# Side-chain replacements in a minibinder against a bacterial SRPBCC domain-containing protein

The target was a bacterial SRPBCC domain-containing protein.

Target sequence: MTERSFTTTNVVDQTPMEVFDAVNNVRGWWSTDIDGPTDVAGAEFSYHYQDIHRHRFKIVEFVPGETVEWLCVEGYFNFTADPQERTDTRIRFDISPEGEGTRLRFTHVGLTRHHECYDVCANAWGGYVGSSLKTLIATGSGDRNNEVRNAEALQQRH

Starting binder sequence: QKLGINLSELSPEKKERFKNLVEAPFYEQPPSFREVLVKDYGFEVEEIVNSDDDEAISERLQEAYEKAQSSSYYKRFFESIARFFRRLR

Predicted starting complex, target first:
Amino acid sequence: MTERSFTTTNVVDQTPMEVFDAVNNVRGWWSTDIDGPTDVAGAEFSYHYQDIHRHRFKIVEFVPGETVEWLCVEGYFNFTADPQERTDTRIRFDISPEGEGTRLRFTHVGLTRHHECYDVCANAWGGYVGSSLKTLIATGSGDRNNEVRNAEALQQRH
Amino acid sequence: QKLGINLSELSPEKKERFKNLVEAPFYEQPPSFREVLVKDYGFEVEEIVNSDDDEAISERLQEAYEKAQSSSYYKRFFESIARFFRRLR
């Protein structure tokens, strides 16, 4: 039986190209600790956070204003029984006009409720895609991970 | 409402993976989400992962969850940890 892949949808006021550009500005909404190009078809980039996870992606579809898709070439978690259970899944962004605005559909293709990490990944994507990326599109500033900024934010929270 | 997390039920290997799970989802949240978990719900992740007191860990998670009941968005964070606990292989 095929389980549904995780998906979430934003609707924003900005144009499809503005959304496309924000999606590819991955350092603006997800993490500053990304190595490699994030906005070039066929490029590979990597992302890790401390000793907890390590990911490497290849941009396998790149259609301006419409589609971005990443192949997860390596997906490592230190907390799942199969640390590589997300390898060969895909991250897909579908962008289309909706009324006077733009619809952005995020899909983690192959991430289903059979995965041990499903619920924690779905929750994290909700934060980064549903909030951080949406804010980056609307204001030019997201809520991204940055080890130096995280330490400063914790010291200065009010 | 009970999360249903009791670390004393876990083998040492599963206990270590659970502590990594508590730590990992916390740091994978956007900074503002993490600040709410700490400030409003008292979720001090480092106190949990560095503790050898299984009952205290379970109680601290339960206490944070109870404080988060007013927000379905933050409540779901703790529920995702509990669902992972039940799925530990």
């Amino acid at each position: 039986m095929t389980e549904r892949s995780f998906t979430t949808t934003n609707v924003v006021d900005q144009t499809p190209m503005e959304v496309f550009d924000a999606v590819n500005n991955v350092r603006g909404w997800w993490s500053t600790d990304i190595d490699g190009p994030t906005d070039v078809a066929g490029a590979e980039f990597s992302y890790h956070y401390q000793d907890i996870h390590r990911h490497r992606f290849k941009i396998v579809e790149f259609v301006p204003g419409e589609t971005v898709e990443w192949l997860c070439v390596e997906g490592y978690f230190n907390f799942t029984a199969d640390p590589q259970e997300r390898t060969d899944t895909r991250i897909r962004f579908d962008i289309s006009p909706e009324g006077e605005g733009t619809r952005l559909r995020f899909t983690h293709v192959g991430l289903t409720r059979h995965h041990e990490c499903y619920d924690v990944c779905a929750n994290a994507w909700g934060g980064y895609v549903g909030s951080s990326l949406k804010t980056l599109i609307a204001t030019g500033s997201g809520d991204r991970n940055n080890e130096v900024r995280n330490a400063e934010a914790l010291q200065q929270r009010h | 409402q009970k999360l249903g997390i009791n670390l004393s039920e876990l083998s040492p290997e599963k206990k270590e993976r659970f502590k990594n799970l508590v730590e990992a989802p916390f740091y994978e949240q956007p900074p503002s989400f993490r600040e709410v978990l700490v400030k409003d719900y008292g979720f001090e992740v480092e106190e949990i992962v560095n503790s050898d007191d299984d009952e205290a860990i379970s109680e601290r998670l339960q206490e944070a969850y109870e404080k988060a009941q007013s927000s379905s968005y933050y409540k779901r964070f703790f529920e995702s940890i509990a669902r992972f606990f039940r799925r530990l292989r």

All structures and outcomes here were computed, and none was confirmed by experiment.

## Candidate 1: E23M

After E23M, the binder was predicted to hold the target about as tightly as the starting design did. In the binder's first helix, E23 had only grazed target Q50 and I52, whereas methionine lay against target R157. The pose shifted, bringing binder F33 onto target G127 and binder Y73 onto target N123, while binder R17 lost several interactions, including its salt bridge to target E116. Gains and losses may have cancelled. The starting design remained the template, the best design so far and the basis for the next candidate.

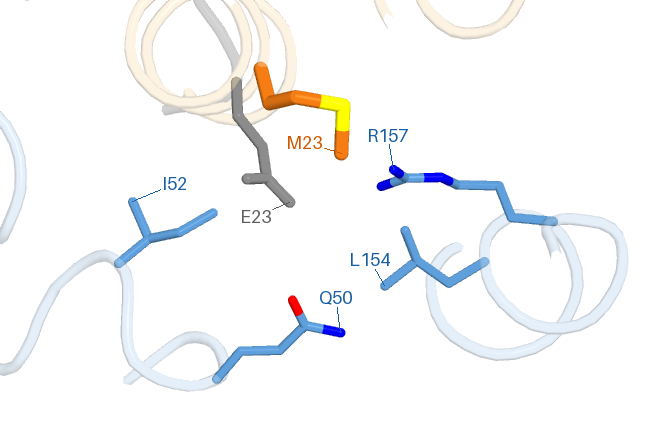
E23M with target Q50, I52, L154 and R157, showing the old side chain in gray, the new one in orange and target residues in blue. Throughout, dashed lines are the polar contacts of just the one model drawn; the text goes by what most predictions agree on, which may be fewer bonds.

## Candidate 2: L21F

My reading of the prediction was that L21F strengthened binding. Leucine, also in the first helix, had rested on target F79. Phenylalanine kept that contact and reached target V120 too, so the larger ring probably covered this hydrophobic patch more fully. The pose shifted, costing contacts such as that of binder A24 with target I52, while binder R87 gained a hydrogen bond to the backbone of target H114. This candidate became the template.

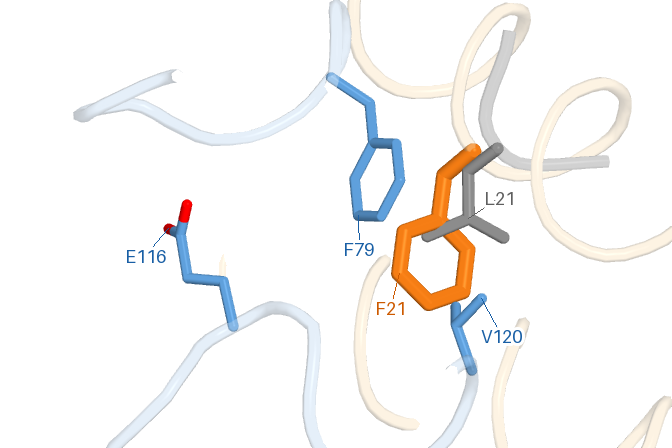
L21F with target F79, E116 and V120.

## Candidate 3: P30K

For the P30K variant, predicted affinity declined sharply. Binder P30 sat in the loop between the first two helices, against target G127 and Y128. With lysine there, the binder could not be placed reliably, leaving no new contacts to interpret. Proline is compact and restricts the backbone, and a long, flexible, charged residue may have spoiled the loop's fit. The template kept P30.

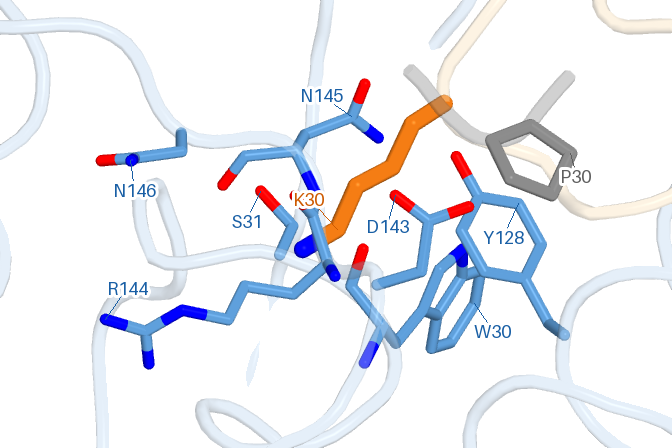
P30K laid onto the template's pose, with target W30, S31, Y128 and D143 to N146.

## Candidate 4: R17L+E28K

Against the target, R17L+E28K made for a far worse predicted binder, with no dependable binding pose. Both positions lay in the first helix. Binder R17 had formed a salt bridge with target E116 and a hydrogen bond to the backbone of target F79, neither of which a leucine side chain can make. Binder E28 had hydrogen-bonded to target H53, and lysine reversed its charge. Either replacement could have done the damage, and both were dropped.

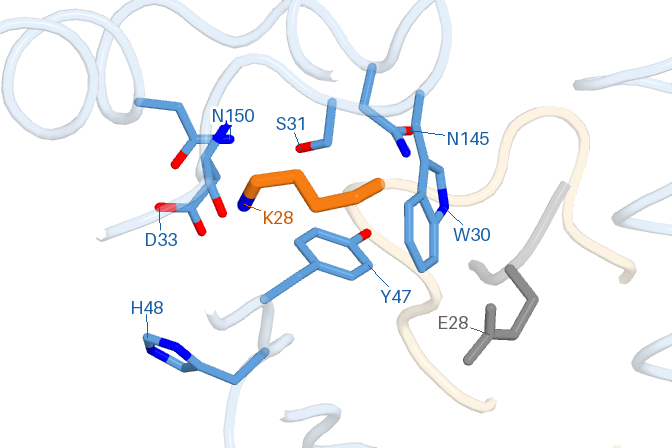
E28K laid onto the template's pose, with target W30, S31, D33, Y47, H48, N145 and N150.

## Candidate 5: E28D+S32T

The computed effect of E28D+S32T on binding was strongly negative. Binder E28 had reached target H53, F77 and V120, while binder S32, in the second helix, had hydrogen-bonded to target D143 through both backbone and side chain. No trustworthy pose emerged for the variant. Aspartate is only a methylene shorter and threonine only a methyl larger, which suggested tight geometric demands at one or both sites. The template stayed as it was.

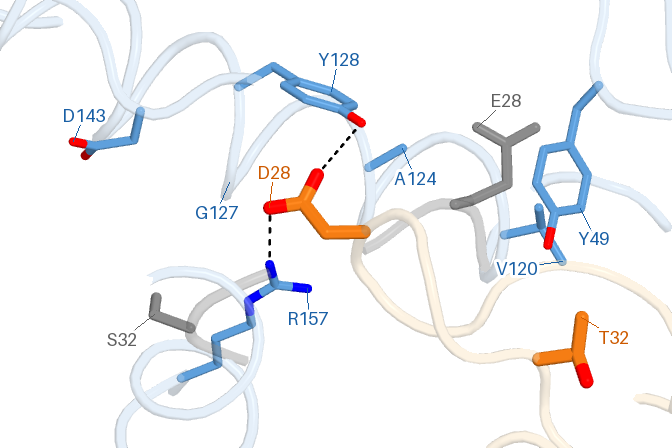
E28D+S32T with target Y49, V120, A124, G127, Y128, D143 and R157.

## Candidate 6: F84P

Modelling indicated that F84P greatly weakened the interface. Binder F84, in the fifth helix, had lain against target F79 and E116, and the variant's position on the target was left uncertain. Proline removed the aromatic ring and, lacking a backbone amide hydrogen, probably disturbed the helix as well. The replacement was not kept.

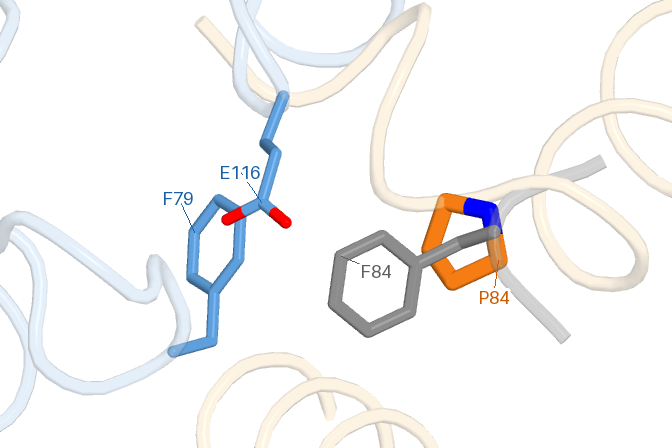
F84P laid onto the template's pose, with target F79 and E116.

## Candidate 7: R83A

After R83A, the binder was expected to hold the target more loosely than the template did. From the fifth helix, binder R83 had made a salt bridge with target D119, which the short, neutral alanine scarcely reached. Binder R87 also lost its hydrogen bond to the backbone of target H114. Removing a positive partner for this acidic stretch of the target was the likely cost, and R83 stayed.

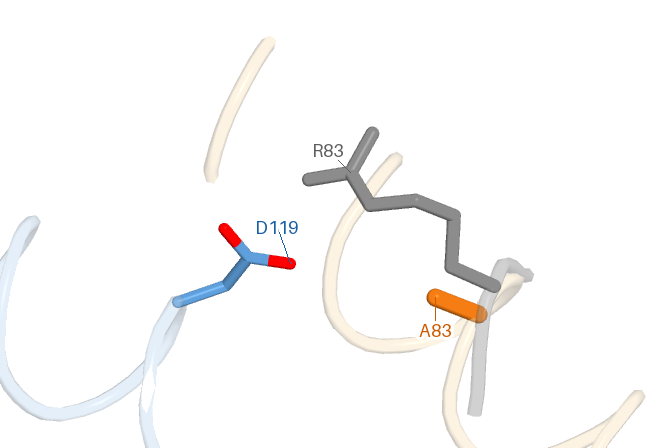
R83A with target D119.

## Candidate 8: E28D

I took from the prediction that E28D alone weakened binding. The glutamate's hydrogen bond to target H53 disappeared, along with its packing and its backbone bond to target Y128. Aspartate merely brushed target G127 and Y128. In the shifted pose, binder P25 took over from binder Y27 against target Y49. Since the charge was unchanged, reach seemed to be what mattered. The decline was milder than with E28D+S32T, implying that S32T had added harm in that pair. The template retained E28.

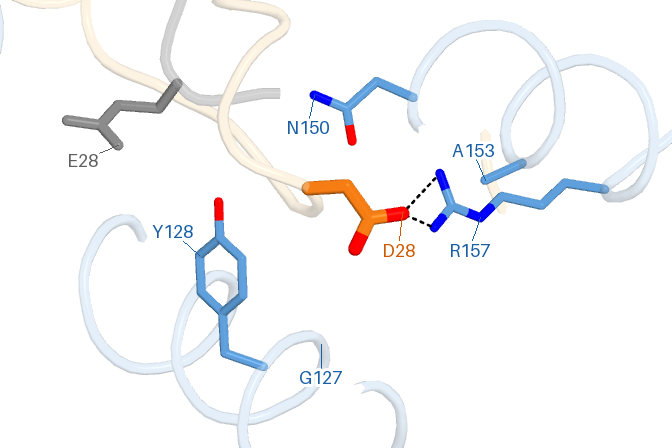
E28D with the old binder laid onto the new pose, beside target G127, Y128, N150, A153 and R157.

## Candidate 9: Y27R+P31K

For the Y27R+P31K variant, computed affinity declined. Near the end of the first helix, arginine still lay against target Y49, as tyrosine had, and gained a backbone hydrogen bond to target N145. At the start of the second helix, lysine traded proline's packing against target D143, R144 and N145 for a backbone-to-backbone hydrogen bond with R144. The new bonds may not have repaid the loss of the aromatic ring or the proline's fit, but the two effects could not be separated. Neither replacement was retained.

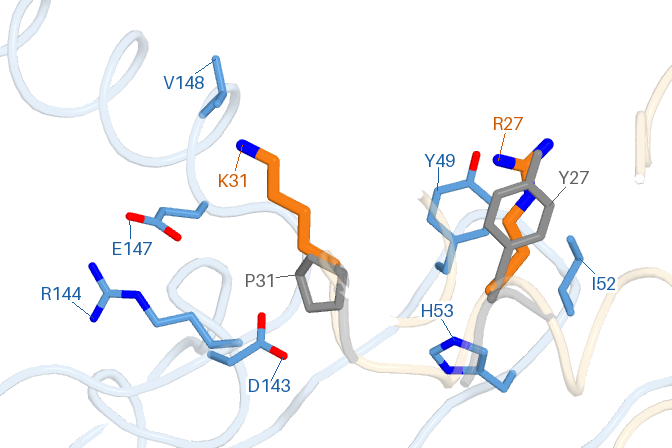
Y27R+P31K with target Y49, I52, H53, D143, R144, E147 and V148.

## Candidate 10: Q29M

Q29M made for a far better predicted binder against this target. In the loop after the first helix, glutamine had touched target N123 and hydrogen-bonded through its backbone to target Y128. Methionine kept only the backbone bond, so its own contacts did not explain the gain.

Elsewhere, hydrogen bonds appeared from binder N20, E23 and the Y27 backbone to target N78, Y49 and N145, respectively, while the fifth helix lost some contact. The benefit may have been indirect, through better seating of the first helix. Q29M joined L21F in the template.

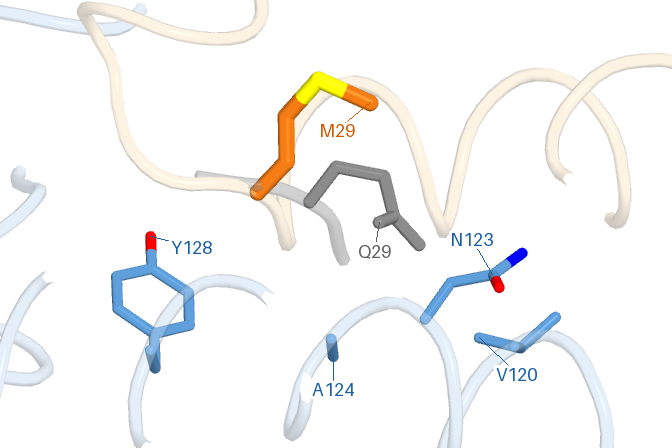
Q29M with target V120, N123, A124 and Y128.

## Candidate 11: P30F

The modelled effect of P30F on binding was severely negative. Phenylalanine met the same target residues as the loop proline, G127, Y128 and D143, so the local contacts offered little explanation. Binder E28 and M29 gained packing, but binder N20 and E23 lost their hydrogen bonds. Taken with P30K, this suggested that the site favored proline's small size or backbone constraint. P30 remained in the template.

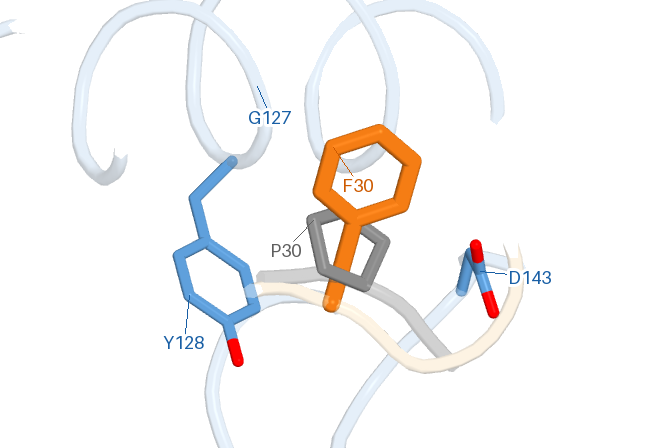
P30F with target G127, Y128 and D143.

## Candidate 12: A56E

According to the model, A56E left the interface about as strong as before. Neither alanine nor glutamate made lasting contact with the target from this position in the fourth helix, which probably explained the tolerance of a new charge. Other contacts were exchanged: binder Y73 met target N123, and binder N20 and E23 again lost their hydrogen bonds, so those bonds seemed dispensable. The template was unchanged.

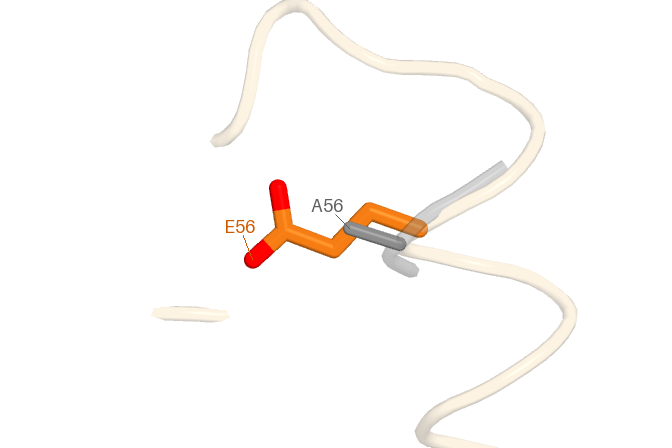
A56E, with no target residue near enough to be drawn.

## Candidate 13: F84H

After F84H, the binder's predicted hold on the target was looser than the template's. Phenylalanine in the fifth helix had packed against target F79, whereas the smaller, more polar histidine lay against target E116. Binder R17 also lost its contacts with target F79. As with F84P, removing hydrophobic cover from that target ring was a plausible cause, and F84 was kept.

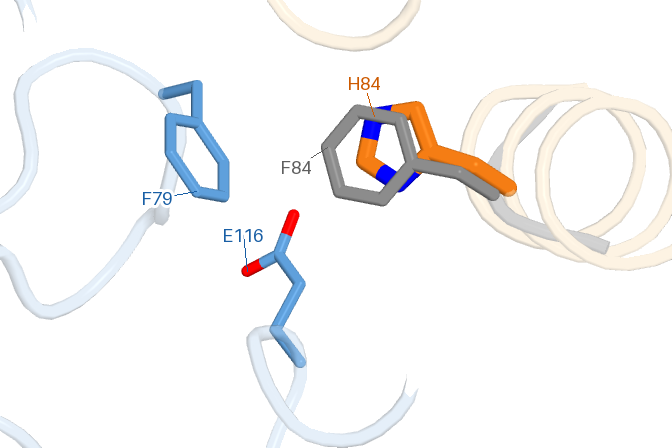
F84H with target F79 and E116.

## Candidate 14: M29N+R87E

Going by the prediction, I judged that M29N+R87E weakened binding drastically. The variant had no reliable pose. Binder R87, in the fifth helix, had hydrogen-bonded to the backbone of target R113 and rested against target E116, where a glutamate might be repelled. In the loop, asparagine could in principle have kept the backbone bond to target Y128, but it displaced the favorable methionine. The blame could not be divided, and neither replacement went forward.

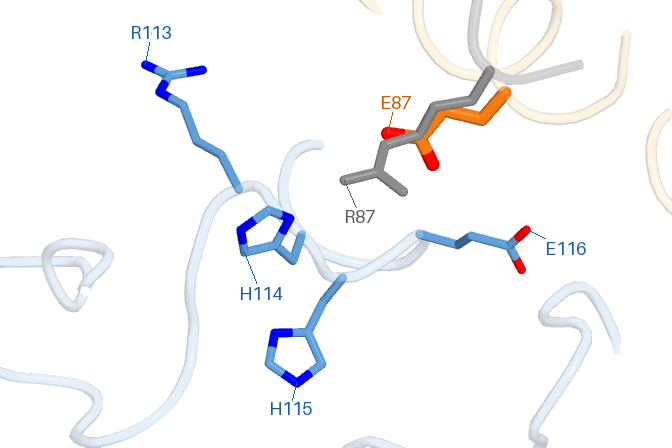
R87E with target R113, H114, H115 and E116.

## Candidate 15: R17V

For the R17V variant, modelled affinity fell. From the first helix, arginine had lain along target F79 and A81, hydrogen-bonded to the F79 backbone and paired with target E116. Valine made no persistent contact, and binder N20 also let go of target N78 and F79. A short hydrophobic residue apparently could not substitute for arginine's length and charged tip. The template kept R17.

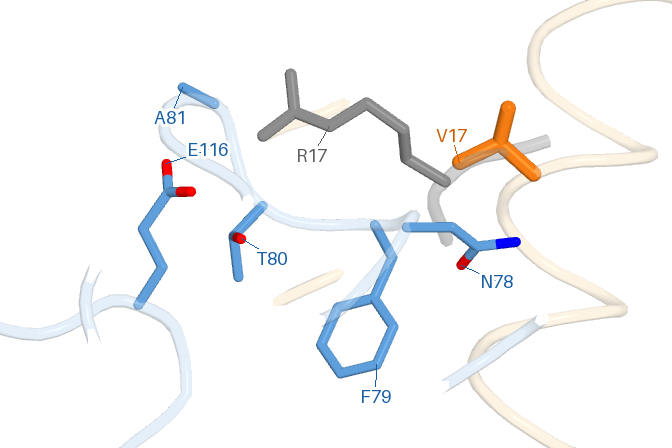
R17V with target N78, F79, T80, A81 and E116.

## Candidate 16: E16K+P25M

Against the target, E16K+P25M made for a better binder in the prediction. Both positions lay in the first helix, but position 16 had no stable target contact before or after. Proline at 25 had touched target V120, and methionine extended that contact to target N123. Binder A24 and E28 also settled against V120, although binder N20 and E23 each lost a hydrogen bond. Fuller packing around V120, perhaps helped by removing a helical proline, was a plausible explanation, but neither replacement was tested alone. Both were carried forward.

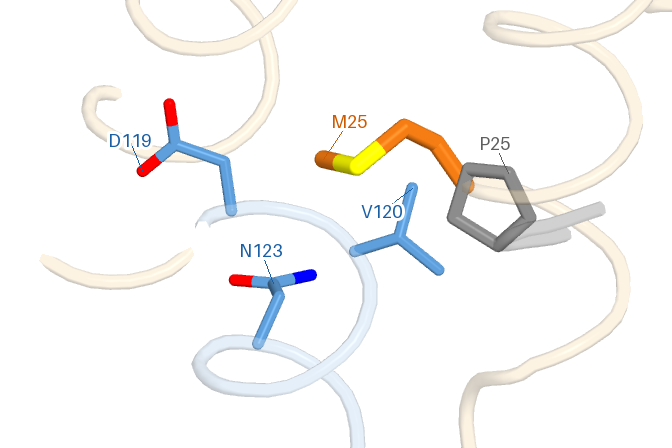
P25M with target D119, V120 and N123.

## The design with E16K+L21F+P25M+Q29M

The best design overall carried E16K+L21F+P25M+Q29M. It was predicted to bind far better than the starting design, and its interface was modelled with confidence.

Final binder sequence: QKLGINLSELSPEKKKRFKNFVEAMFYEMPPSFREVLVKDYGFEVEEIVNSDDDEAISERLQEAYEKAQSSSYYKRFFESIARFFRRLR

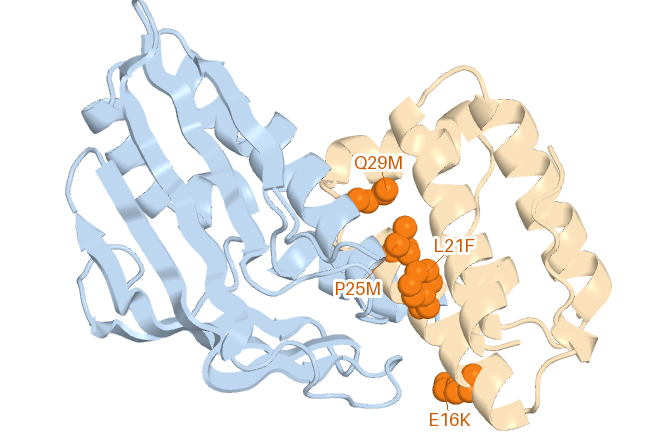
The whole final complex, with the target in pale blue, the binder in pale orange and the E16K+L21F+P25M+Q29M side chains as orange spheres.

## What this target wants from a binder

The predictions favored generous hydrophobic cover over target F79 and V120, with phenylalanine at binder positions 21 and 84. Methionine at 25 joined that patch, though it was only assessed alongside K16. Methionine at 29 was strongly favored over glutamine, for reasons the contacts left unclear.

Around this patch, the predictions favored long, charged side chains: binder R17 against target E116 and the F79 backbone, binder R83 against target D119, and binder E28 reaching target H53. The turn into the second helix was best served by binder P30 against target G127 and Y128. Support for keeping binder Y27, P31, S32 and R87 came only from paired replacements. Binder positions 23 and 56 tolerated the replacements tried.

The changes to avoid, by these predictions, were shortening or reversing the charged anchors, putting a large residue at position 30, and exchanging F84 for proline or histidine. Even glutamate to aspartate was unfavorable where the side chain needed its full length to meet its partner.